Scientist: How does a binder hold on to a site made mostly of loops, where charged side chains lie beside prolines, alanines and glycine? The target is a KANL3/Tex30 alpha/beta hydrolase-like domain-containing protein from Gammaproteobacteria.

The target sequence: MELIYNGPVDGPLFVFAHGAGAPASADFMETIAKGLALQGIRVARFNFPYMQQRVDNGTRRPPERAPKLIAQYQQLIASIDQPMVIGGKSMGGRMASLVASDPTTDELSVNSKIKGIACLGFPFHPANKPETLRTEHFPLIKQAVFIAQGERDKLGSKEDVASYGLPDNIEWLWLEDGDHDLKPRVKSGFTHQAHLQKTIISMAEFIKKALL

The starting minibinder, 65 residues long: MVTEEERKYLYNKFLEIFKDMGLPTDNVDEYVDEYLKEYPDEDPEDILDYAEEFFFDYSKNPDIF

The two are predicted to dock like this:
């Protein structure tokens, strides 16, 4: 897996995974990576193999199952010889959180390099199955966790998340009227740009703190 | 093992997803085939969940594929 870098070479490192249907080069990913770079963060983006194949060859291959994505992320982290925060957008953030809770990550002596988990739009459940929660691994995460979430995210709204029984090591940023991309409705009085900038600032502070 | 009826069900559901998200519909059957290949033992409803999550992102970035 090739790394796409932004920011100062000696900055605190954030390894940033894409969502299920958009590559590391997508506008959301690039906006966050460049914004974090301006805050002094060294951002490393990558494509999972299935996504790289889609980018290179135009294939219609869907995402691989979670165990393979976790293993690929673990291999990437193992190849990086410094401490880091890991995370991502949607699926990418979920895979990062599963890596941090996976006993194989400890067995590979990789988990000690992971100093924090940063997620953007965490997919707590499938859109059509709100009772099918993807939360059972959170108590196993020893690192600090940052989650930036839209209040109206269909995969986990502010109102619904309160009932999920999540551990208290999560630092929340709730984006008013934000959807799964942290995007507010036009009539809300908020803008997508302002929400993304607020996210960049809070996330950069989290990453700096985790890597002190 | 996917029956012809299950594949037809998935095709119609993928078609609905593509129309709702404003995606071109001329490749729907190819996407269904790739999902069945990747998730051969999954229940069709779980395949639909995976597809909806994927195509939400994809519809926001159509120039990449």
């Amino acid at each position: 897996m090739e790394l796409i870098y932004n920011g100062p070479v000696d900055g605190p490192l954030f390894v940033f995974a894409h969502g299920a249907g958009a590559p590391a080069s997508a506008d959301f990913m690039e906006t966050i990576a460049k914004g974090l770079a301006l805050q002094g963060i060294r951002v490393a983006r990558f494509n999972f193999p299935y996504m790289q194949q889609r980018v290179d060859n135009g294939t219609r291959r869907p995402p691989e199952r979670a165990p393979k994505l976790i293993a690929q992320y673990q291999q990437l982290i193992a190849s990086i010889d410094q401490p880091m925060v890991i995370g991502g957008k949607s699926m990418g953030g979920r895979m990062a959180s599963l890596v941090a809770s996976d006993p194989t990550t400890d067995e590979l002596s990789v988990n000690s390099k992971i100093k924090g988990i940063a997620c953007l739009g965490f997919p707590f459940h499938p859109a059509n199955k709100p009772e099918t929660l993807r939360t059972e691994h959170f108590p196993l995460i020893k690192q600090a966790v940052f989650i930036a979430q839209g209040e109206r995210d269909k995969l986990g709204s502010k109102e619904d998340v309160a009932s999920y029984g999540l551990p208290d090591n999560i630092e929340w940023l709730w984006l008013e009227d934000g959807d799964h991309d942290l995007k507010p409705r036009v009539k809300s009085g908020f803008t997508h740009q302002a929400h993304l900038q607020k996210t960049i600032i809070s996330m950069a502070e989290f990453i700096k703190k985790a890597l002190l | 093992m996917v029956t012809e009826e299950e594949r037809k069900y998935l095709y119609n559901k993928f078609l609905e997803i593509f129309k709702d998200m404003g995606l071109p519909t001329d490749n729907v059957d190819e996407y269904v085939d790739e999902y069945l290949k990747e998730y051969p033992d999954e229940d069709p409803e779980d395949i639909l969940d995976y597809a909806e999550e994927f195509f939400f992102d994809y519809s926001k970035n159509p120039d990449i594929f």

Colleague: It has to pair with those charges while covering the nonpolar surfaces between them. Every verdict on binding here is a prediction from a modelled interface, with neither structures nor outcomes measured. Each design is compared with the parent sequence, meaning the best so far.

Scientist: Binder Y35, in helix 2, rests against target P62. Does Y35→E weaken or strengthen the grip?

Colleague: It weakens the predicted grip greatly, and no reliable bound arrangement emerges. Aromatic rings stack well on proline, and a charged glutamate is probably a poor substitute.

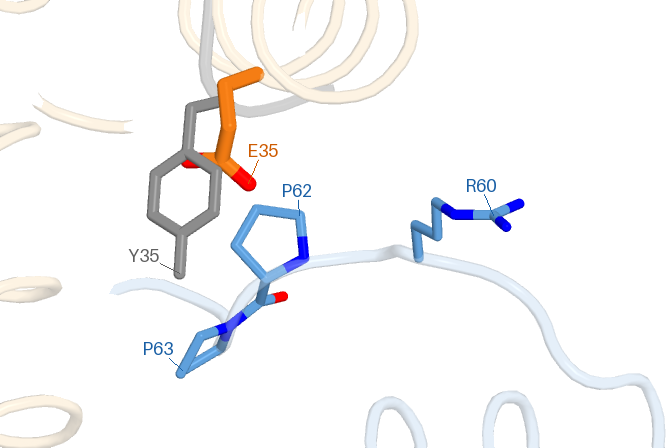
Y35→E laid onto the parent's pose, with the old side chain gray, the new one orange, and target R60, P62 and P63 blue. Only one of the repeated predictions is pictured each time, with dashes for its possible hydrogen bonds; the text counts only contacts that most of the models share.

Scientist: Binder E45, in helix 3, only grazes target K129. Does E45→P make the binder stick better?

Colleague: No, predicted binding is far worse, and the binder's placement is uncertain. So faint a contact hardly explains that. Proline restricts the backbone and lacks an amide hydrogen, so it may disturb the helix.

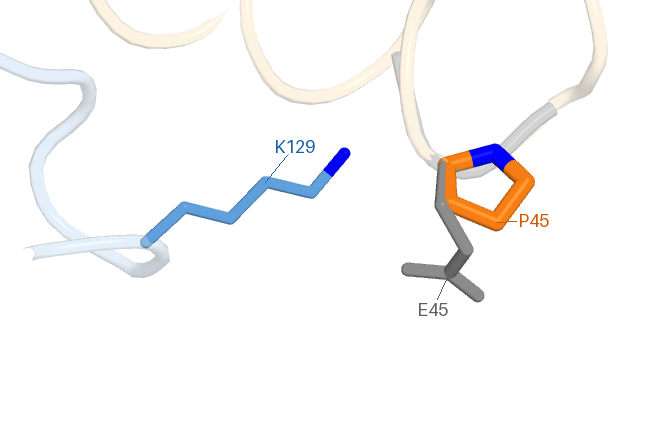
E45→P laid onto the parent's pose beside target K129.

Scientist: Binder E38, in helix 2, forms a salt bridge with target R61, touches P62 and lies near the like-charged E64. Does E38→D improve recognition?

Colleague: No, predicted recognition worsens sharply, with no dependable complex. Aspartate keeps the charge but is one carbon shorter, so it may struggle to reach target R61 and P62.

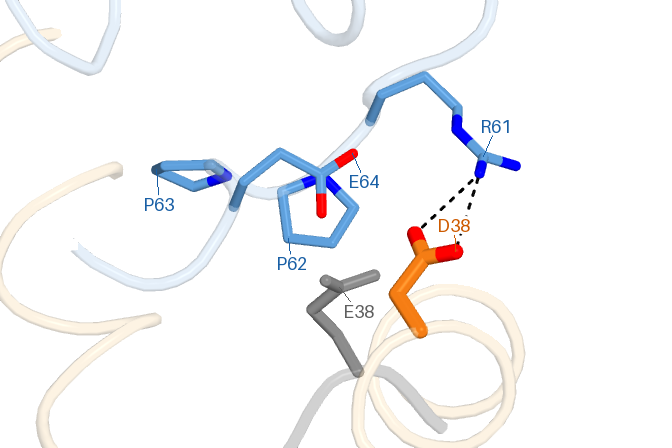
E38→D with target R61, P62, P63 and E64.

Scientist: Back at binder Y35, against target P62, what does Y35→I do to the grip?

Colleague: It weakens it severely in the prediction, leaving the binding geometry unresolved. Being hydrophobic is apparently not enough, as branched isoleucine offers the proline no flat face.

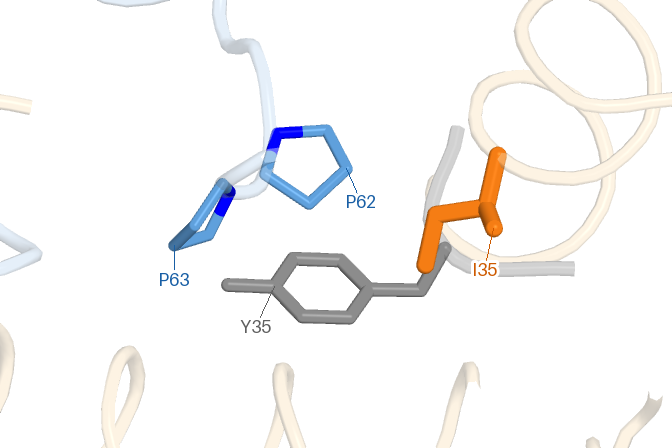
Y35→I with target P62 and P63.

Scientist: Binder loop residue E42 pairs with target R65. Binder D57, in helix 3, hydrogen-bonds to the backbone of target A20 and G21 and pairs with K89, near the like-charged D181. Does E42→D + D57→E make it stick better?

Colleague: No, computed binding is much worse, with no trustworthy placement. A longer side chain at binder position 57 might fit badly against the target backbone, but this design cannot separate the edits.

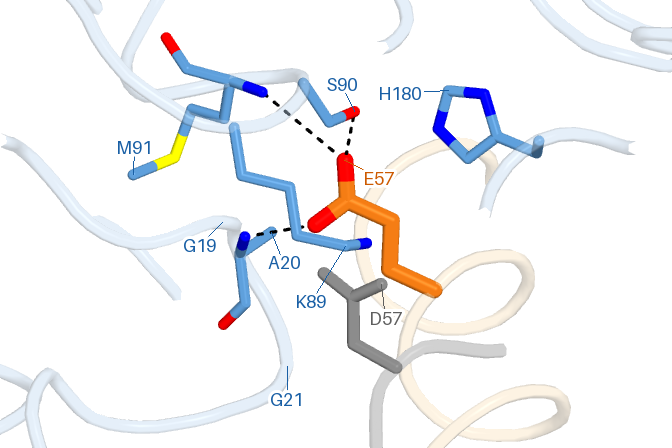
D57→E with target G19, A20, G21, K89 and H180.

Scientist: Does Y35→F, at the binder tyrosine lying on target P62, confer improved recognition?

Colleague: Yes, predicted recognition improves, and this becomes the parent sequence. F35 still covers target P62, which suggests that the ring is what glutamate and isoleucine lack and that the hydroxyl is dispensable. Elsewhere, binder F54 gains contact with target P62 and binder D57 with target G19, while binder K60 loses its salt bridge to target D181. The gain may reflect a small shift in seating.

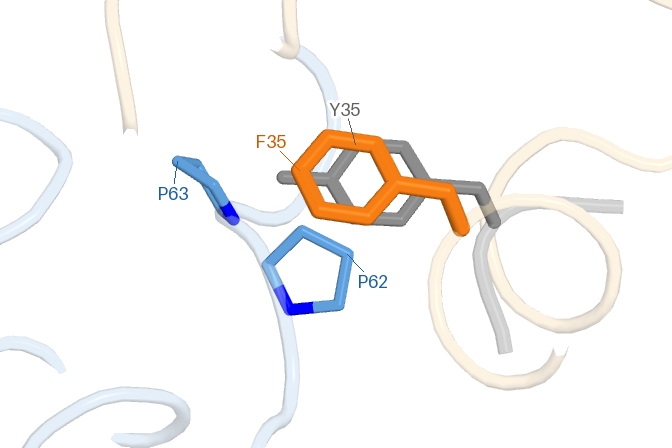
Y35→F with target P62 and P63.

Scientist: Binder E34, in helix 2, lies against target R60. Does E34→K loosen or tighten the grip?

Colleague: It loosens the modelled grip drastically, and no convincing complex forms. Lysine puts a positive charge near target R60 and R61, so repulsion is a likely cause.

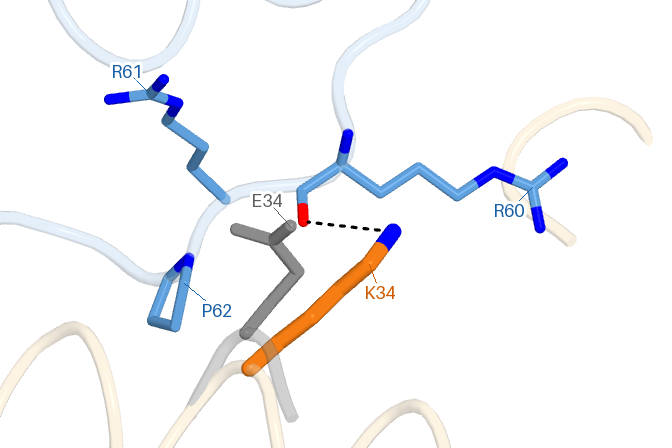
E34→K with target R60, R61 and P62.

Scientist: In helix 3, binder F54 nestles among target A20, G21, P62 and P63, and binder Y58 leans on target R54. Does F54→E + Y58→I help it stick?

Colleague: No, predicted binding is far worse, and the new contacts cannot be trusted. Two aromatic rings vanish and a charge enters a largely nonpolar patch. Either edit could be responsible.

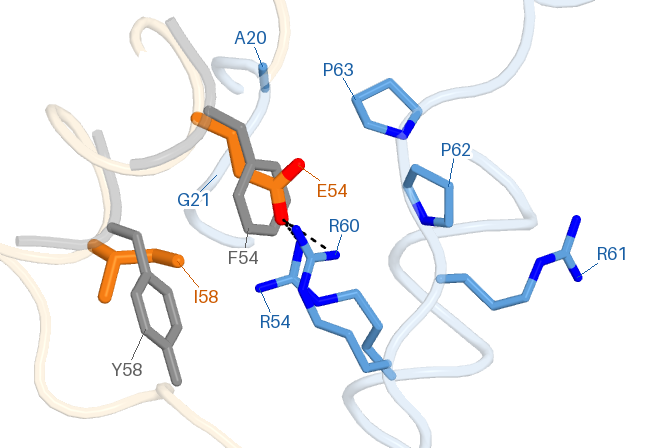
F54→E + Y58→I with target A20, G21, R54, P62 and P63.

Scientist: Binder E30, in helix 2, touches target R60 and forms a salt bridge with it. Does E30→Q improve recognition?

Colleague: No, predicted recognition is essentially unaffected, so the parent sequence stays. Glutamine still lies against target R60 and hydrogen-bonds to it. A neutral polar partner of similar length seems sufficient here.

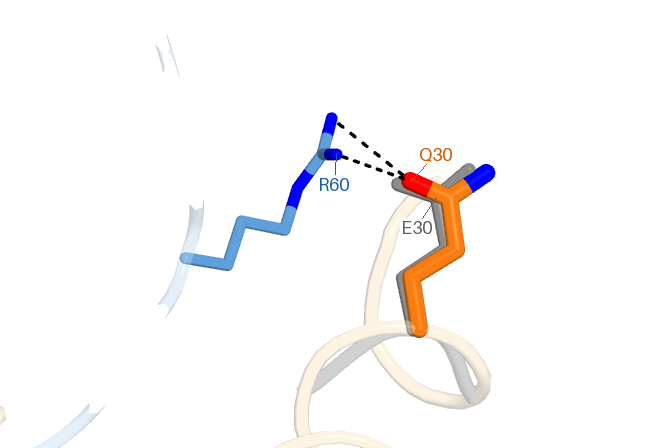
E30→Q with target R60.

Scientist: Binder E42 has that salt bridge to target R65. Does E42→D alone weaken or strengthen the grip?

Colleague: It strengthens the predicted grip and joins the parent sequence. D42 keeps the bridge, binder N61 gains contact with target A26, and binder Y39 loses contact with target R65. The shorter acid may let the loop settle more favorably. This also casts suspicion on D57→E in the earlier pair, although the parent sequence differs.

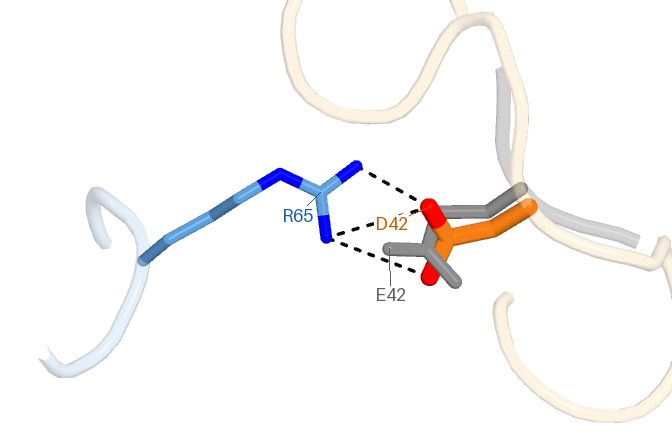
E42→D with target R65.

Scientist: Binder M21, in helix 1, has no lasting contact with the target, while binder Y58 rests on target R54. Does M21→Y + Y58→H make it stick better?

Colleague: Yes, computed binding improves, and both edits enter the parent sequence. H58 hydrogen-bonds to target R54, binder F54 now touches that arginine too, and binder Y21 makes no consistent target contact. An unprotonated histidine nitrogen can accept a hydrogen bond from arginine, which may help. Still, the new tyrosine could act through the binder's fold, so neither edit gets sole credit.

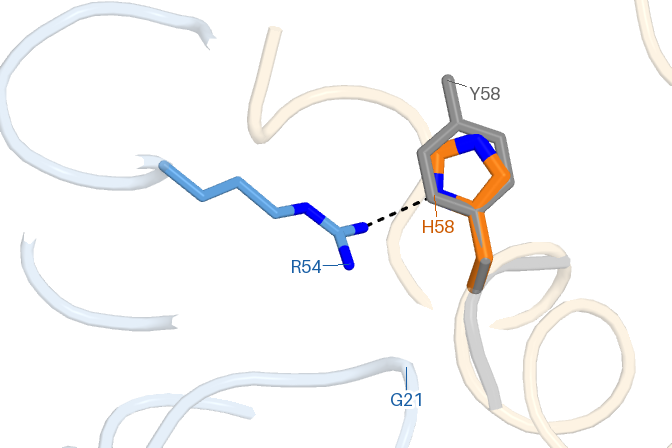
Y58→H with target G21 and R54.

Scientist: In helix 3, binder E53 pairs with target R134 and touches L155, while binder K60 again bridges to target D181 in this parent sequence. Does E53→V + K60→D improve recognition?

Colleague: No, predicted recognition is much poorer, with no settled binding geometry. Valine cannot pair with target R134, and aspartate would face the like charge of target D181. Either change, or both, may do the damage.

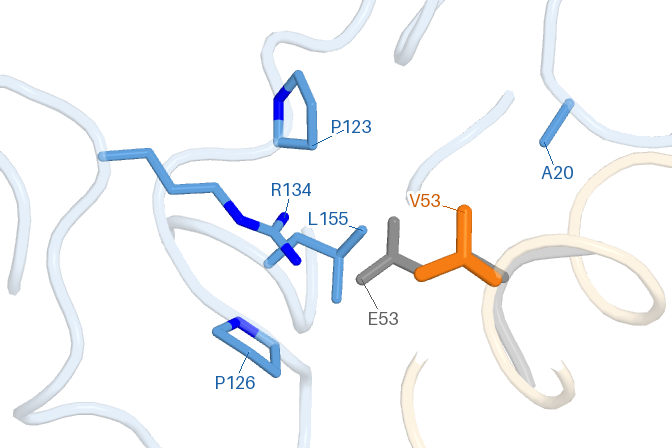
E53→V laid onto the parent's pose, with target P123, P126, R134 and L155.

Scientist: Binder E38 still meets target R61 and P62, and binder F65, in the terminal loop, lies on target R54. How does E38→D + F65→M affect the grip?

Colleague: It greatly weakens the expected grip, and the complex is uncertain. E38→D is damaging alone in an earlier parent sequence and may suffice here, so this says little about methionine.

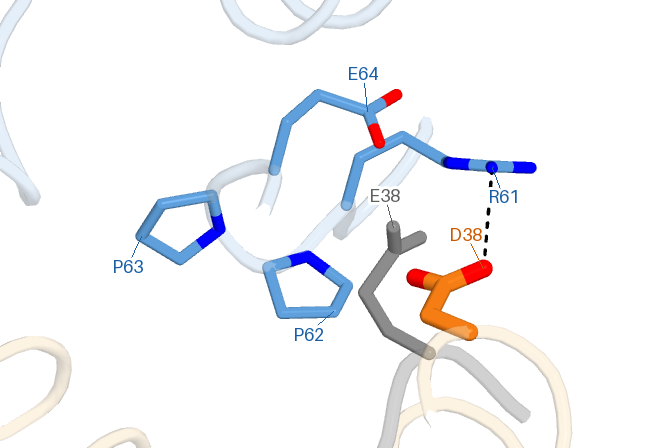
E38→D with target R61, P62, P63 and E64.

Scientist: Binder E45 brushes target K129, and binder F56, also in helix 3, sits against target H180 and D181. Does E45→D + F56→W make it stick better?

Colleague: No, predicted binding stays roughly level, and neither edit is kept. D45 still only skims target K129. W56 keeps both neighbors, reaches target D179 and hydrogen-bonds to D181, but binder K60 loses its bridge to that same D181. The gains and the loss may cancel.

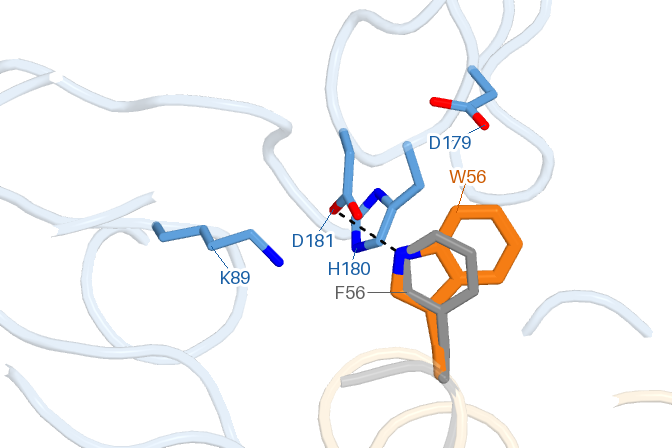
F56→W with target K89, D179, H180 and D181.

Scientist: Binder Y31, in helix 2, lies along target R60, and binder E53 engages target R134 and L155. Does Y31→Q + E53→K confer improved recognition?

Colleague: No, modelled recognition worsens greatly, with no reliable placement. Lysine probably repels target R134, while glutamine takes a ring away from target R60. Their shares of the loss cannot be separated.

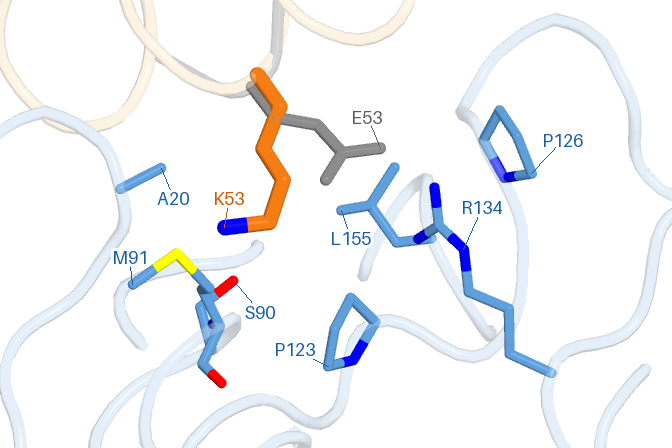
E53→K laid onto the parent's pose, with target P123, P126, R134 and L155.

Scientist: Binder F54 now touches target A20, G21, R54, P62 and P63. Does F54→E alone weaken or strengthen the grip?

Colleague: It weakens the predicted grip severely. Glutamate forms a salt bridge with target R54 and still touches A20, but loses G21 and both prolines. Contacts shift elsewhere too: binder Y31 gains a hydrogen bond to target R60, while binder E53 leaves target L155. A new charge pair apparently cannot replace a ring spanning two target loops.

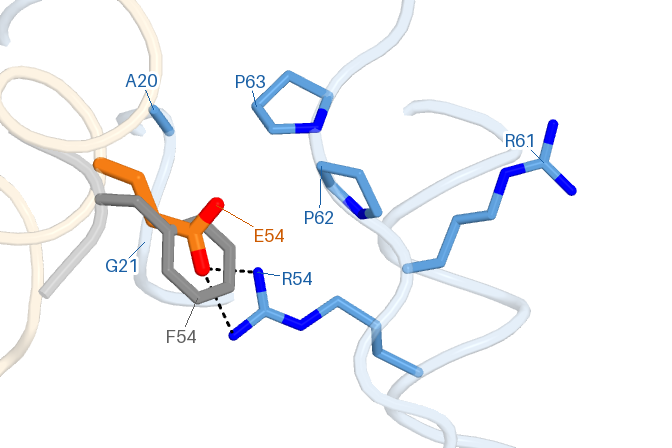
F54→E with target A20, G21, R54, R61, P62 and P63.

Scientist: Which design comes out best overall?

Colleague: The one carrying M21→Y + Y35→F + E42→D + Y58→H. It is predicted to bind far better than the start, and its interface is modelled with confidence.

Its sequence: MVTEEERKYLYNKFLEIFKDYGLPTDNVDEYVDEFLKEYPDDDPEDILDYAEEFFFDHSKNPDIF

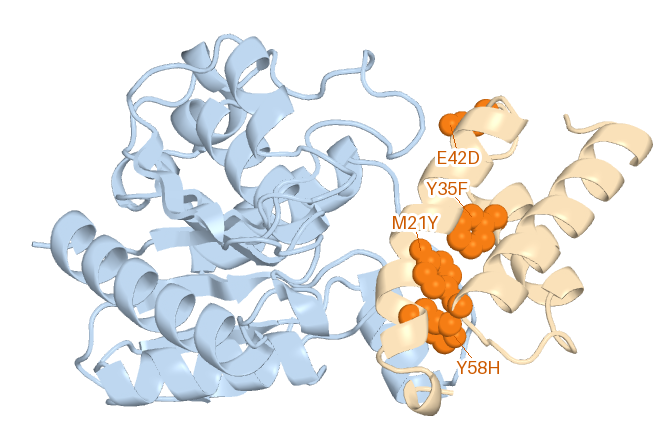
The whole final complex, with the target pale blue, the binder pale orange and side chains that differ from the start as orange spheres.

Scientist: So what does this target want from a binder?

Colleague: The predictions favor aromatic rings on the target's nonpolar loop surfaces, with binder F35 on target P62 and binder F54 spanning target A20, G21, P62 and P63. Around them, they favor acids of suitable length: glutamate at binder position 38 for target R61, but aspartate at binder position 42 for target R65.

The favored model also pairs binder E53 with target R134, binder D57 with target K89 and the nearby loop backbone, and binder H58 with target R54, though the evidence there comes from combined edits. Binder D46 and D49 pair with target K129 but are never varied. Glutamine is tolerated at binder position 30, as is E45→D + F56→W.

On the binder, the predictions argue against lysine at 34, proline at 45, a shorter acid at 38, isoleucine or glutamate at 35, and glutamate at 54, even when it gains a salt bridge.